Our target was a probable Fe(2+)-trafficking protein from Chloroflexota.

Target sequence: MPQMVTCVKLRRELPGLDRPPFPGELGQRIYENVSAQAYKMWEEQRTLLINHYGLNMADPESRKILREQMEEFFFGPTTEMPEGWMPEEETAGAAPGSKGGGAAPSSKGGGGGAPARKK

Starting minibinder: GPEEEALVKEVMNRILQEQMDLAPDELEAFLRKVRRAVRRKARERGLSVERALRALIEYLKENFLEEEFGIEVDEEYERKLERIILN

Folding the sequences together gives this model.
């Protein structure tokens, strides 16, 4: 019985997951903060990561990498705007990873005025 | 052996790519699904089904159950695992 969550990725109230997707703190955090729609976006990204890096899901190290990427996908990229992000930004303000500096968390309308200060 | 270990990893890789989420209450059904796939693939390759299923048990003990579910595989749990996987 899905409940509404305030989805951190899509920044609106949307139907959540029926249950935590896996045990542990990250699974619980996702259950509380991520909509079913955003989770589907992660599933698509996960597939791309597996194929691009040739990850073998039978290996615990590969599963750990995906957990780290999942955490970044839901709780990191929405507050920063790294390259290869969500498709809507090209070079505008998408200057690669203001390391240590937060980009404005505007999931819509682009992250704005930060100059490319990375190195 | 090595052939059975590789077969198990191949099956686990495919199924875990397809079944992204695995809640605690889904574990037994997942184990039966993997058992069925390992049994089928062992037969297709002319490998001993029993040896392949034993390799699956060792894989789960070493690489999956504790890491993904925090399960300590003591003797009681191992007997449960054997009932699920070998039968």
């Amino acid at each position: 019985m899905p409940q509404m969550v305030t989805c951190v990725k899509l920044r609106r109230e949307l139907p959540g997951l029926d249950r935590p997707p896996f045990p542990g703190e990250l699974g619980q955090r996702i259950y509380e903060n991520v909509s079913a729609q955003a989770y589907k976006m992660w599933e698509e990204q996960r597939t791309l990561l597996i194929n691009h890096y040739g990850l073998n899901m039978a290996d615990p190290e590969s599963r750990k990498i995906l957990r780290e990427q999942m955490e970044e996908f839901f709780f990191g990229p929405t507050t920063e705007m790294p390259e290869g992000w969500m498709p809507e930004e090209e070079t505008a303000g998408a200057a690669p990873g203001s390391k240590g500096g937060g980009a404005a968390p505007s999931s819509k309308g682009g992250g704005g005025g930060a100059p490319a200060r990375k190195k | 052996g090595p052939e059975e270990e590789a077969l198990v990893k191949e099956v686990m890789n495919r199924i875990l790519q397809e079944q992204m989420d695995l809640a605690p209450d889904e574990l037994e059904a997942f184990l039966r699904k993997v058992r069925r796939a390992v049994r089928r693939k062992a037969r297709e390759r002319g490998l001993s089904v029993e040896r392949a299923l034993r390799a699956l048990i060792e894989y789960l003990k070493e690489n999956f159950l504790e890491e993904e579910f925090g399960i300590e595989v003591d003797e009681e749990y191992e007997r449960k695992l054997e009932r699920i996987i070998l039968n």

Every structure and outcome I'll describe was predicted by computer, and none was measured in a lab.

## Candidate 1: N87Q

Evaluating N87Q suggested far poorer predicted binding than for the starting design, our initial reference. The binder's N87 sat in a loop at the end of the chain with no lasting hold on the target, yet with glutamine there the binder could not be placed reliably. The contacts did not explain this, and the swap was dropped.

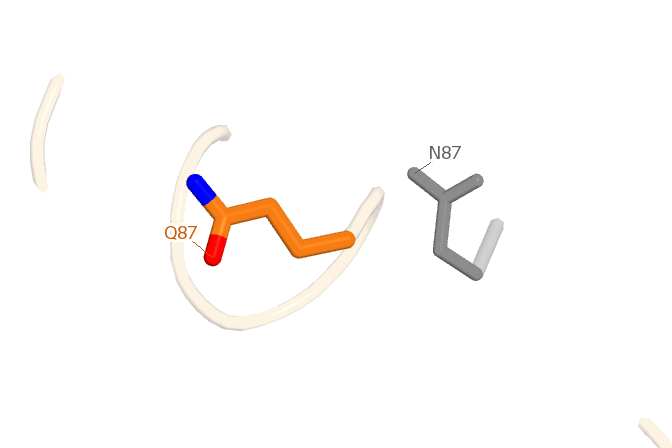
N87Q, with the old side chain gray and the new one orange; target residues, blue in close-ups, are too distant to appear here. Dashes in these pictures mark polar contacts in a single prediction; the text goes by what most predictions agree on, which may be fewer bonds.

## Candidate 2: N13L

With the reference as the baseline, N13L sharply lowered predicted affinity. N13, in the binder's first helix, had rested against target N56 and hydrogen-bonded to the backbone of target M57. Leucine's side chain cannot make that bond, which may be why no convincing complex emerged.

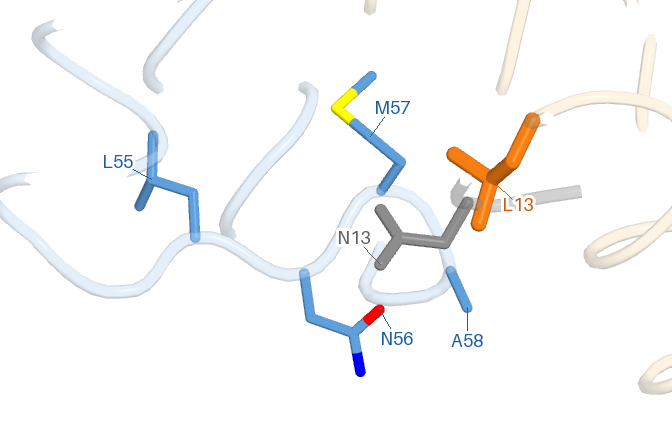
N13L beside target L55, N56, M57 and A58.

## Candidate 3: N13T

Introducing N13T into the binder greatly decreased its expected affinity and left its placement uncertain. Threonine can form hydrogen bonds, but its hydroxyl sits closer to the main chain than asparagine's amide, so perhaps it could not reach the backbone of target M57.

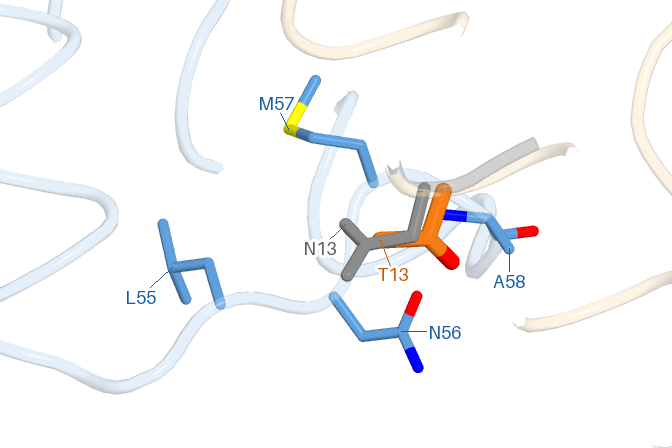
N13T laid onto the reference pose, with target L55, N56, M57 and A58.

## Candidate 4: N13R

The predicted interface for N13R was likely far worse than the reference's, again without a dependable binding position. Arginine has hydrogen-bond donors to spare, but it is long and charged. Together, the three swaps suggested that the target loop at N56 and M57 suited the particular size and geometry of asparagine, which stayed.

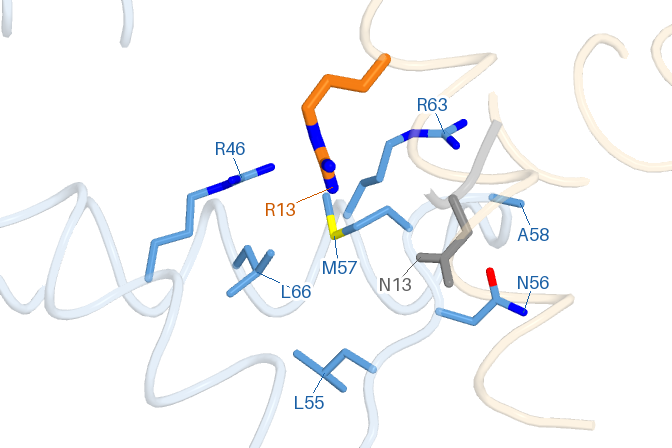
N13R laid onto the reference pose, among target residues including R46, N56, M57 and R63.

## Candidate 5: E68L

If I had to sum up the prediction for E68L in a word, it'd be worse. E68, in the binder's third helix, had leaned on target R63 and formed salt bridges with both R63 and R67. Leucine still lay against R63 but had no charge to offer either arginine, which probably accounted for the decline.

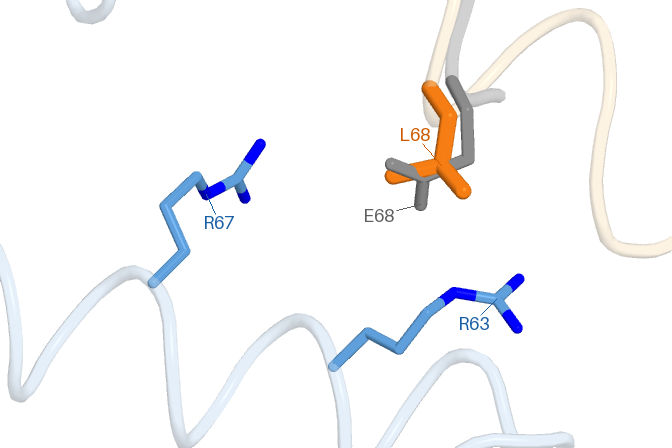
E68L with target R63 and R67.

## Candidate 6: P24K

Assessing P24K suggested roughly unchanged predicted binding. P24, in the binder's second helix, had nestled against target P23, whereas lysine only grazed it. That contact between prolines therefore seemed dispensable. With no clear gain, the starting design remained the reference.

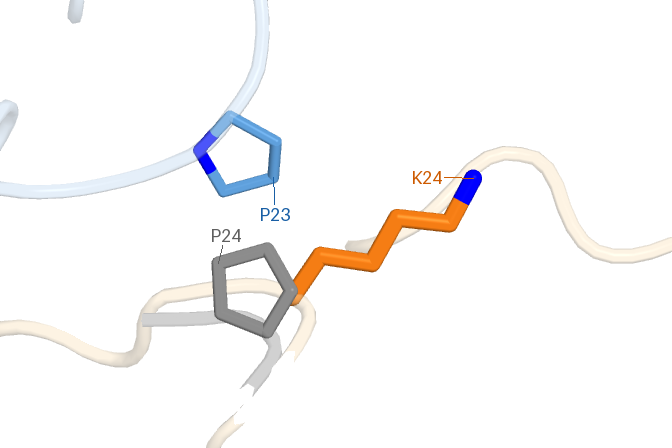
P24K with target P23.

## Candidate 7: P24A

Relative to the reference, P24A raised predicted affinity. Like lysine, alanine merely brushed target P23, but contacts appeared elsewhere: binder M20 met target I50, and binder A23 met target R19. A small, helix-friendly residue may have let the neighbouring loop settle in a way that neither rigid proline nor long lysine allowed. P24A was carried forward in the new reference.

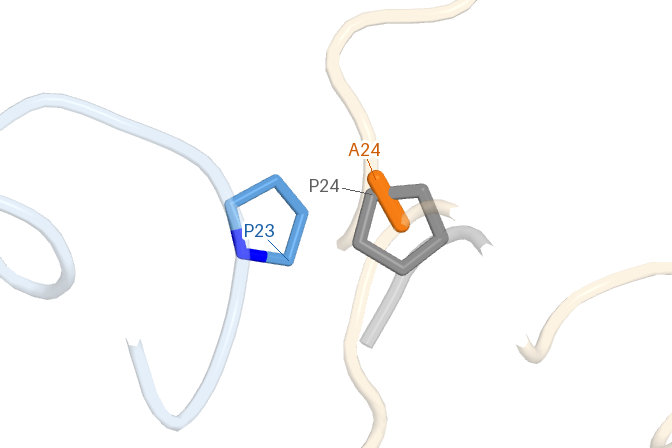
P24A with target P23.

## Candidate 8: F64V

Putting F64V into the binder decreased its modelled affinity. Both side chains at this third-helix position only skimmed target R63, so the changes lay elsewhere. Binder L16 gained contact with R63, but binder M20 lost target I50, and binder E67 lost both its contact with target P60 and its salt bridge to R63. The bulky phenylalanine may have helped hold other interface residues in position, and it was retained.

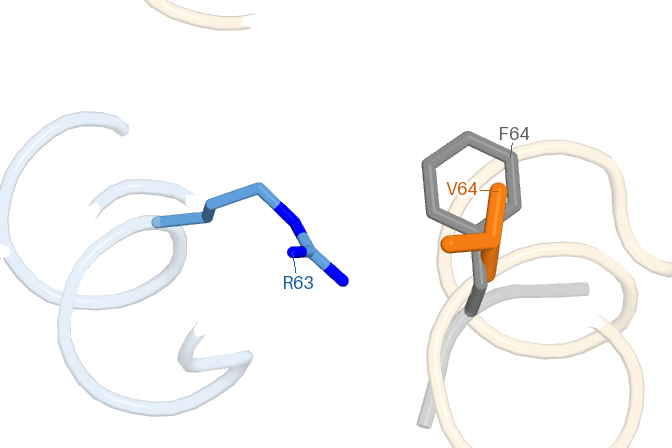
F64V with target R63.

## Candidate 9: K9Y

For K9Y, the computed interface was likely much worse than that of the reference. K9, in the binder's first helix, had lain against target A58; with tyrosine, no trustworthy arrangement of the two proteins emerged. A stiff aromatic ring may have fitted beside this target loop less easily than flexible lysine.

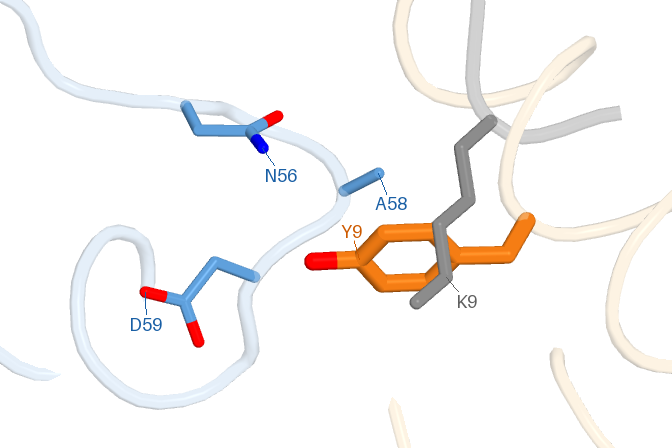
K9Y near target N56, A58 and D59.

## Candidate 10: E26A

In a word, the forecast for E26A was worse. E26, in the binder's second helix, had sat against target R19 and formed a salt bridge with it, while alanine made no consistent contact. Binder D21 also lost its salt bridge to target R46, and binder M20 lost target I50. There were gains, a backbone hydrogen bond from binder L16 to R46 and a contact from binder Q17 to I50, but apparently they could not make up for the missing charge pairs.

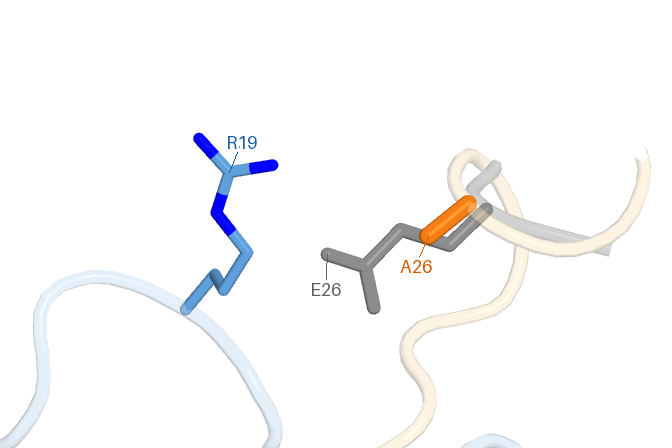
E26A with target R19.

## Candidate 11: M20P

Evaluating M20P suggested better predicted binding. In the loop between the binder's first two helices, methionine had touched target R46 and I50, and proline kept only R46. Extra contact was thus not the explanation. Because proline restricts the backbone, it may have steadied the loop that presented binder D21 and L22 to the target. M20P joined P24A in the reference.

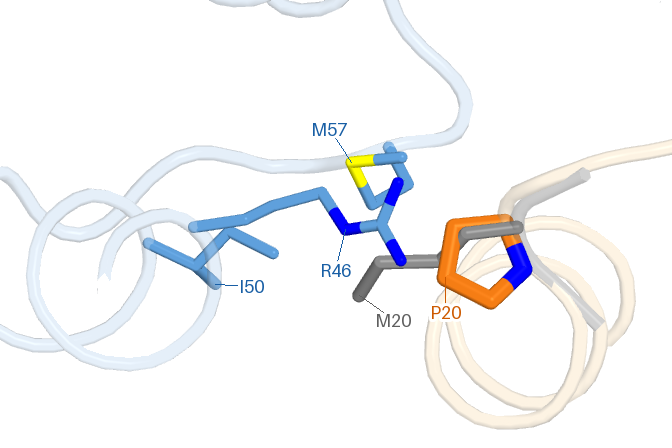
M20P with target R46, I50 and M57.

## Candidate 12: E68D

Against that updated baseline, E68D lowered computed affinity by a wide margin, and the binder had no well-defined position. Aspartate kept the negative charge but was one carbon shorter. Bridging target R63 and R67 seemed to require glutamate's reach as well as its charge.

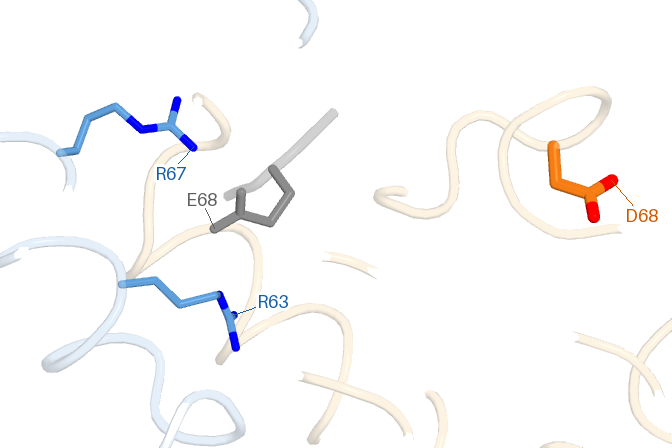
E68D laid onto the reference pose, with target R63 and R67.

## Candidate 13: D25E

Introducing D25E greatly decreased the binder's predicted affinity. D25, in its second helix, had formed a salt bridge with target R19; with glutamate, the docking became doubtful. Here the charge was preserved and the side chain lengthened, so the extra carbon may have pushed the carboxylate out of register.

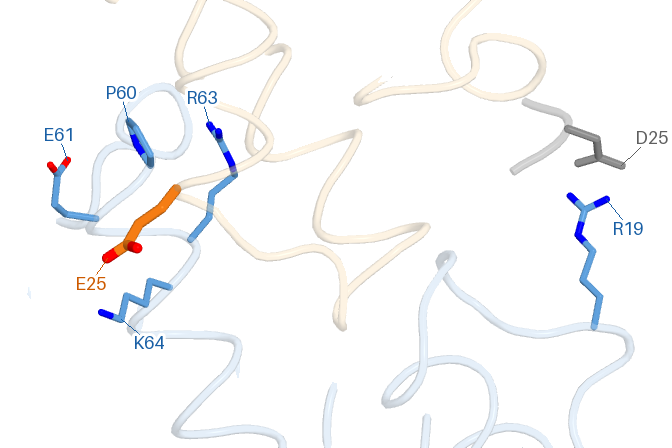
D25E laid onto the reference pose, with target R19, P60, E61, R63 and K64.

## Candidate 14: E67L

The modelled interface for E67L was likely far poorer than the reference's. E67, in the binder's third helix, had rested on target P60 and paired with target R63. The leucine variant could not be positioned with confidence, plausibly because a hydrocarbon side chain could not replace that salt bridge.

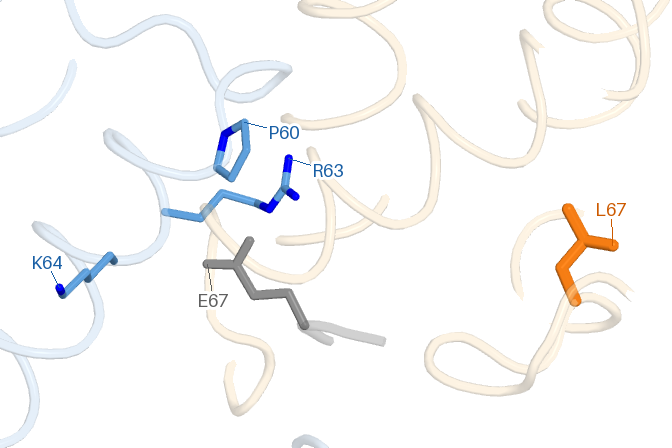
E67L laid onto the reference pose, with target P60, R63 and K64.

## Candidate 15: M12W

If I had to sum up the prediction for M12W, I'd say much worse. In the binder's first helix, tryptophan touched target A58 just as methionine had. However, binder Q17 lost target M57, binder E67 lost target P60, and binder E68 lost its salt bridge to target R67. The large ring may have wedged the surfaces apart.

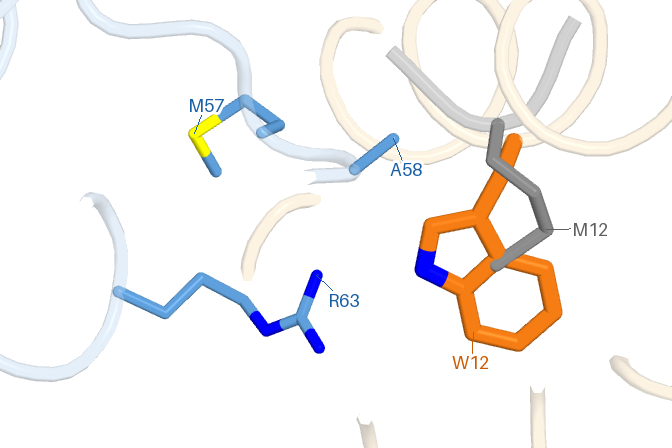
M12W with target M57, A58 and R63.

## Candidate 16: E68R

Assessing E68R suggested far weaker predicted binding. The salt bridges to target R63 and R67 vanished, and in an altered pose the new arginine only grazed target P21. Repulsion between like charges was a likely cause. Removing the charge, shortening the chain and reversing the charge had now all fared worse than glutamate.

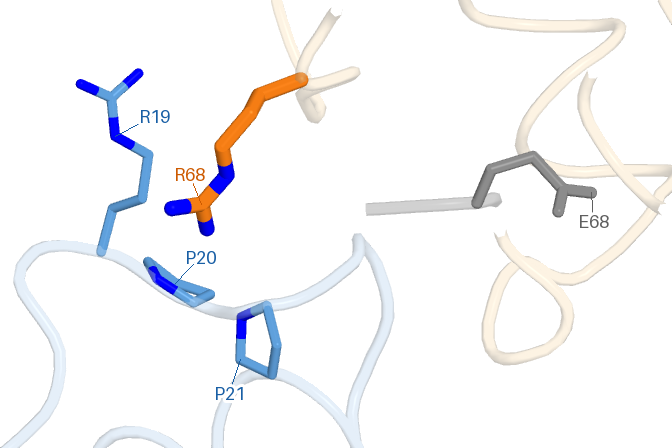
E68R, with the old binder laid onto the new pose, near target R19, P20 and P21.

## The resulting design and its lessons

The best design overall was P24A+M20P, predicted to bind far better than the start, with a confidently modelled interface.

Final sequence: GPEEEALVKEVMNRILQEQPDLAADELEAFLRKVRRAVRRKARERGLSVERALRALIEYLKENFLEEEFGIEVDEEYERKLERIILN

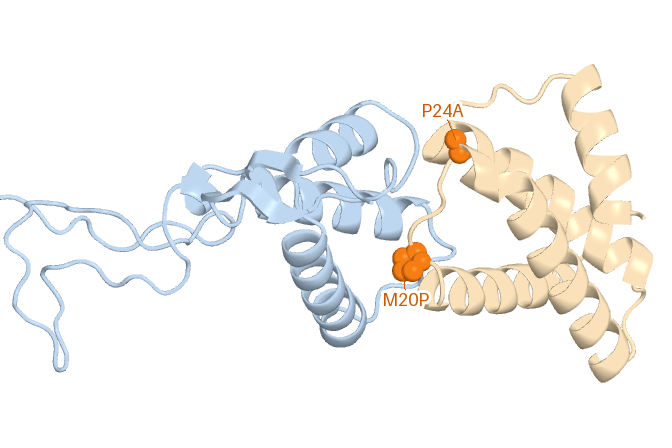
The whole final complex, with the target pale blue, the binder pale orange and the side chains changed by P24A+M20P as orange spheres.

So what did this target want? The predictions favored acidic side chains facing its arginines: binder D25 and E26 at R19, binder D21 at R46, binder E67 at R63, and binder E68 at both R63 and R67. Length mattered too, with aspartate preferred at 25 and glutamate at 68.

Along the target loop from N56 to A58, they favored asparagine at binder position 13 for its hydrogen bond to the target backbone, supported by the flexible K9 and M12. Binder L16, Q17, L22, Y59, N63 and F69 also lined the interface, though they were never varied. Both predicted gains came from compact residues in or beside the binder's first connecting loop, proline at 20 and alanine at 24.

The predictions argued against large aromatic rings at binder positions 9 and 12, against replacing N13, against neutralizing, resizing or reversing the acids that were tested, and against shrinking F64 merely because it hardly met the target.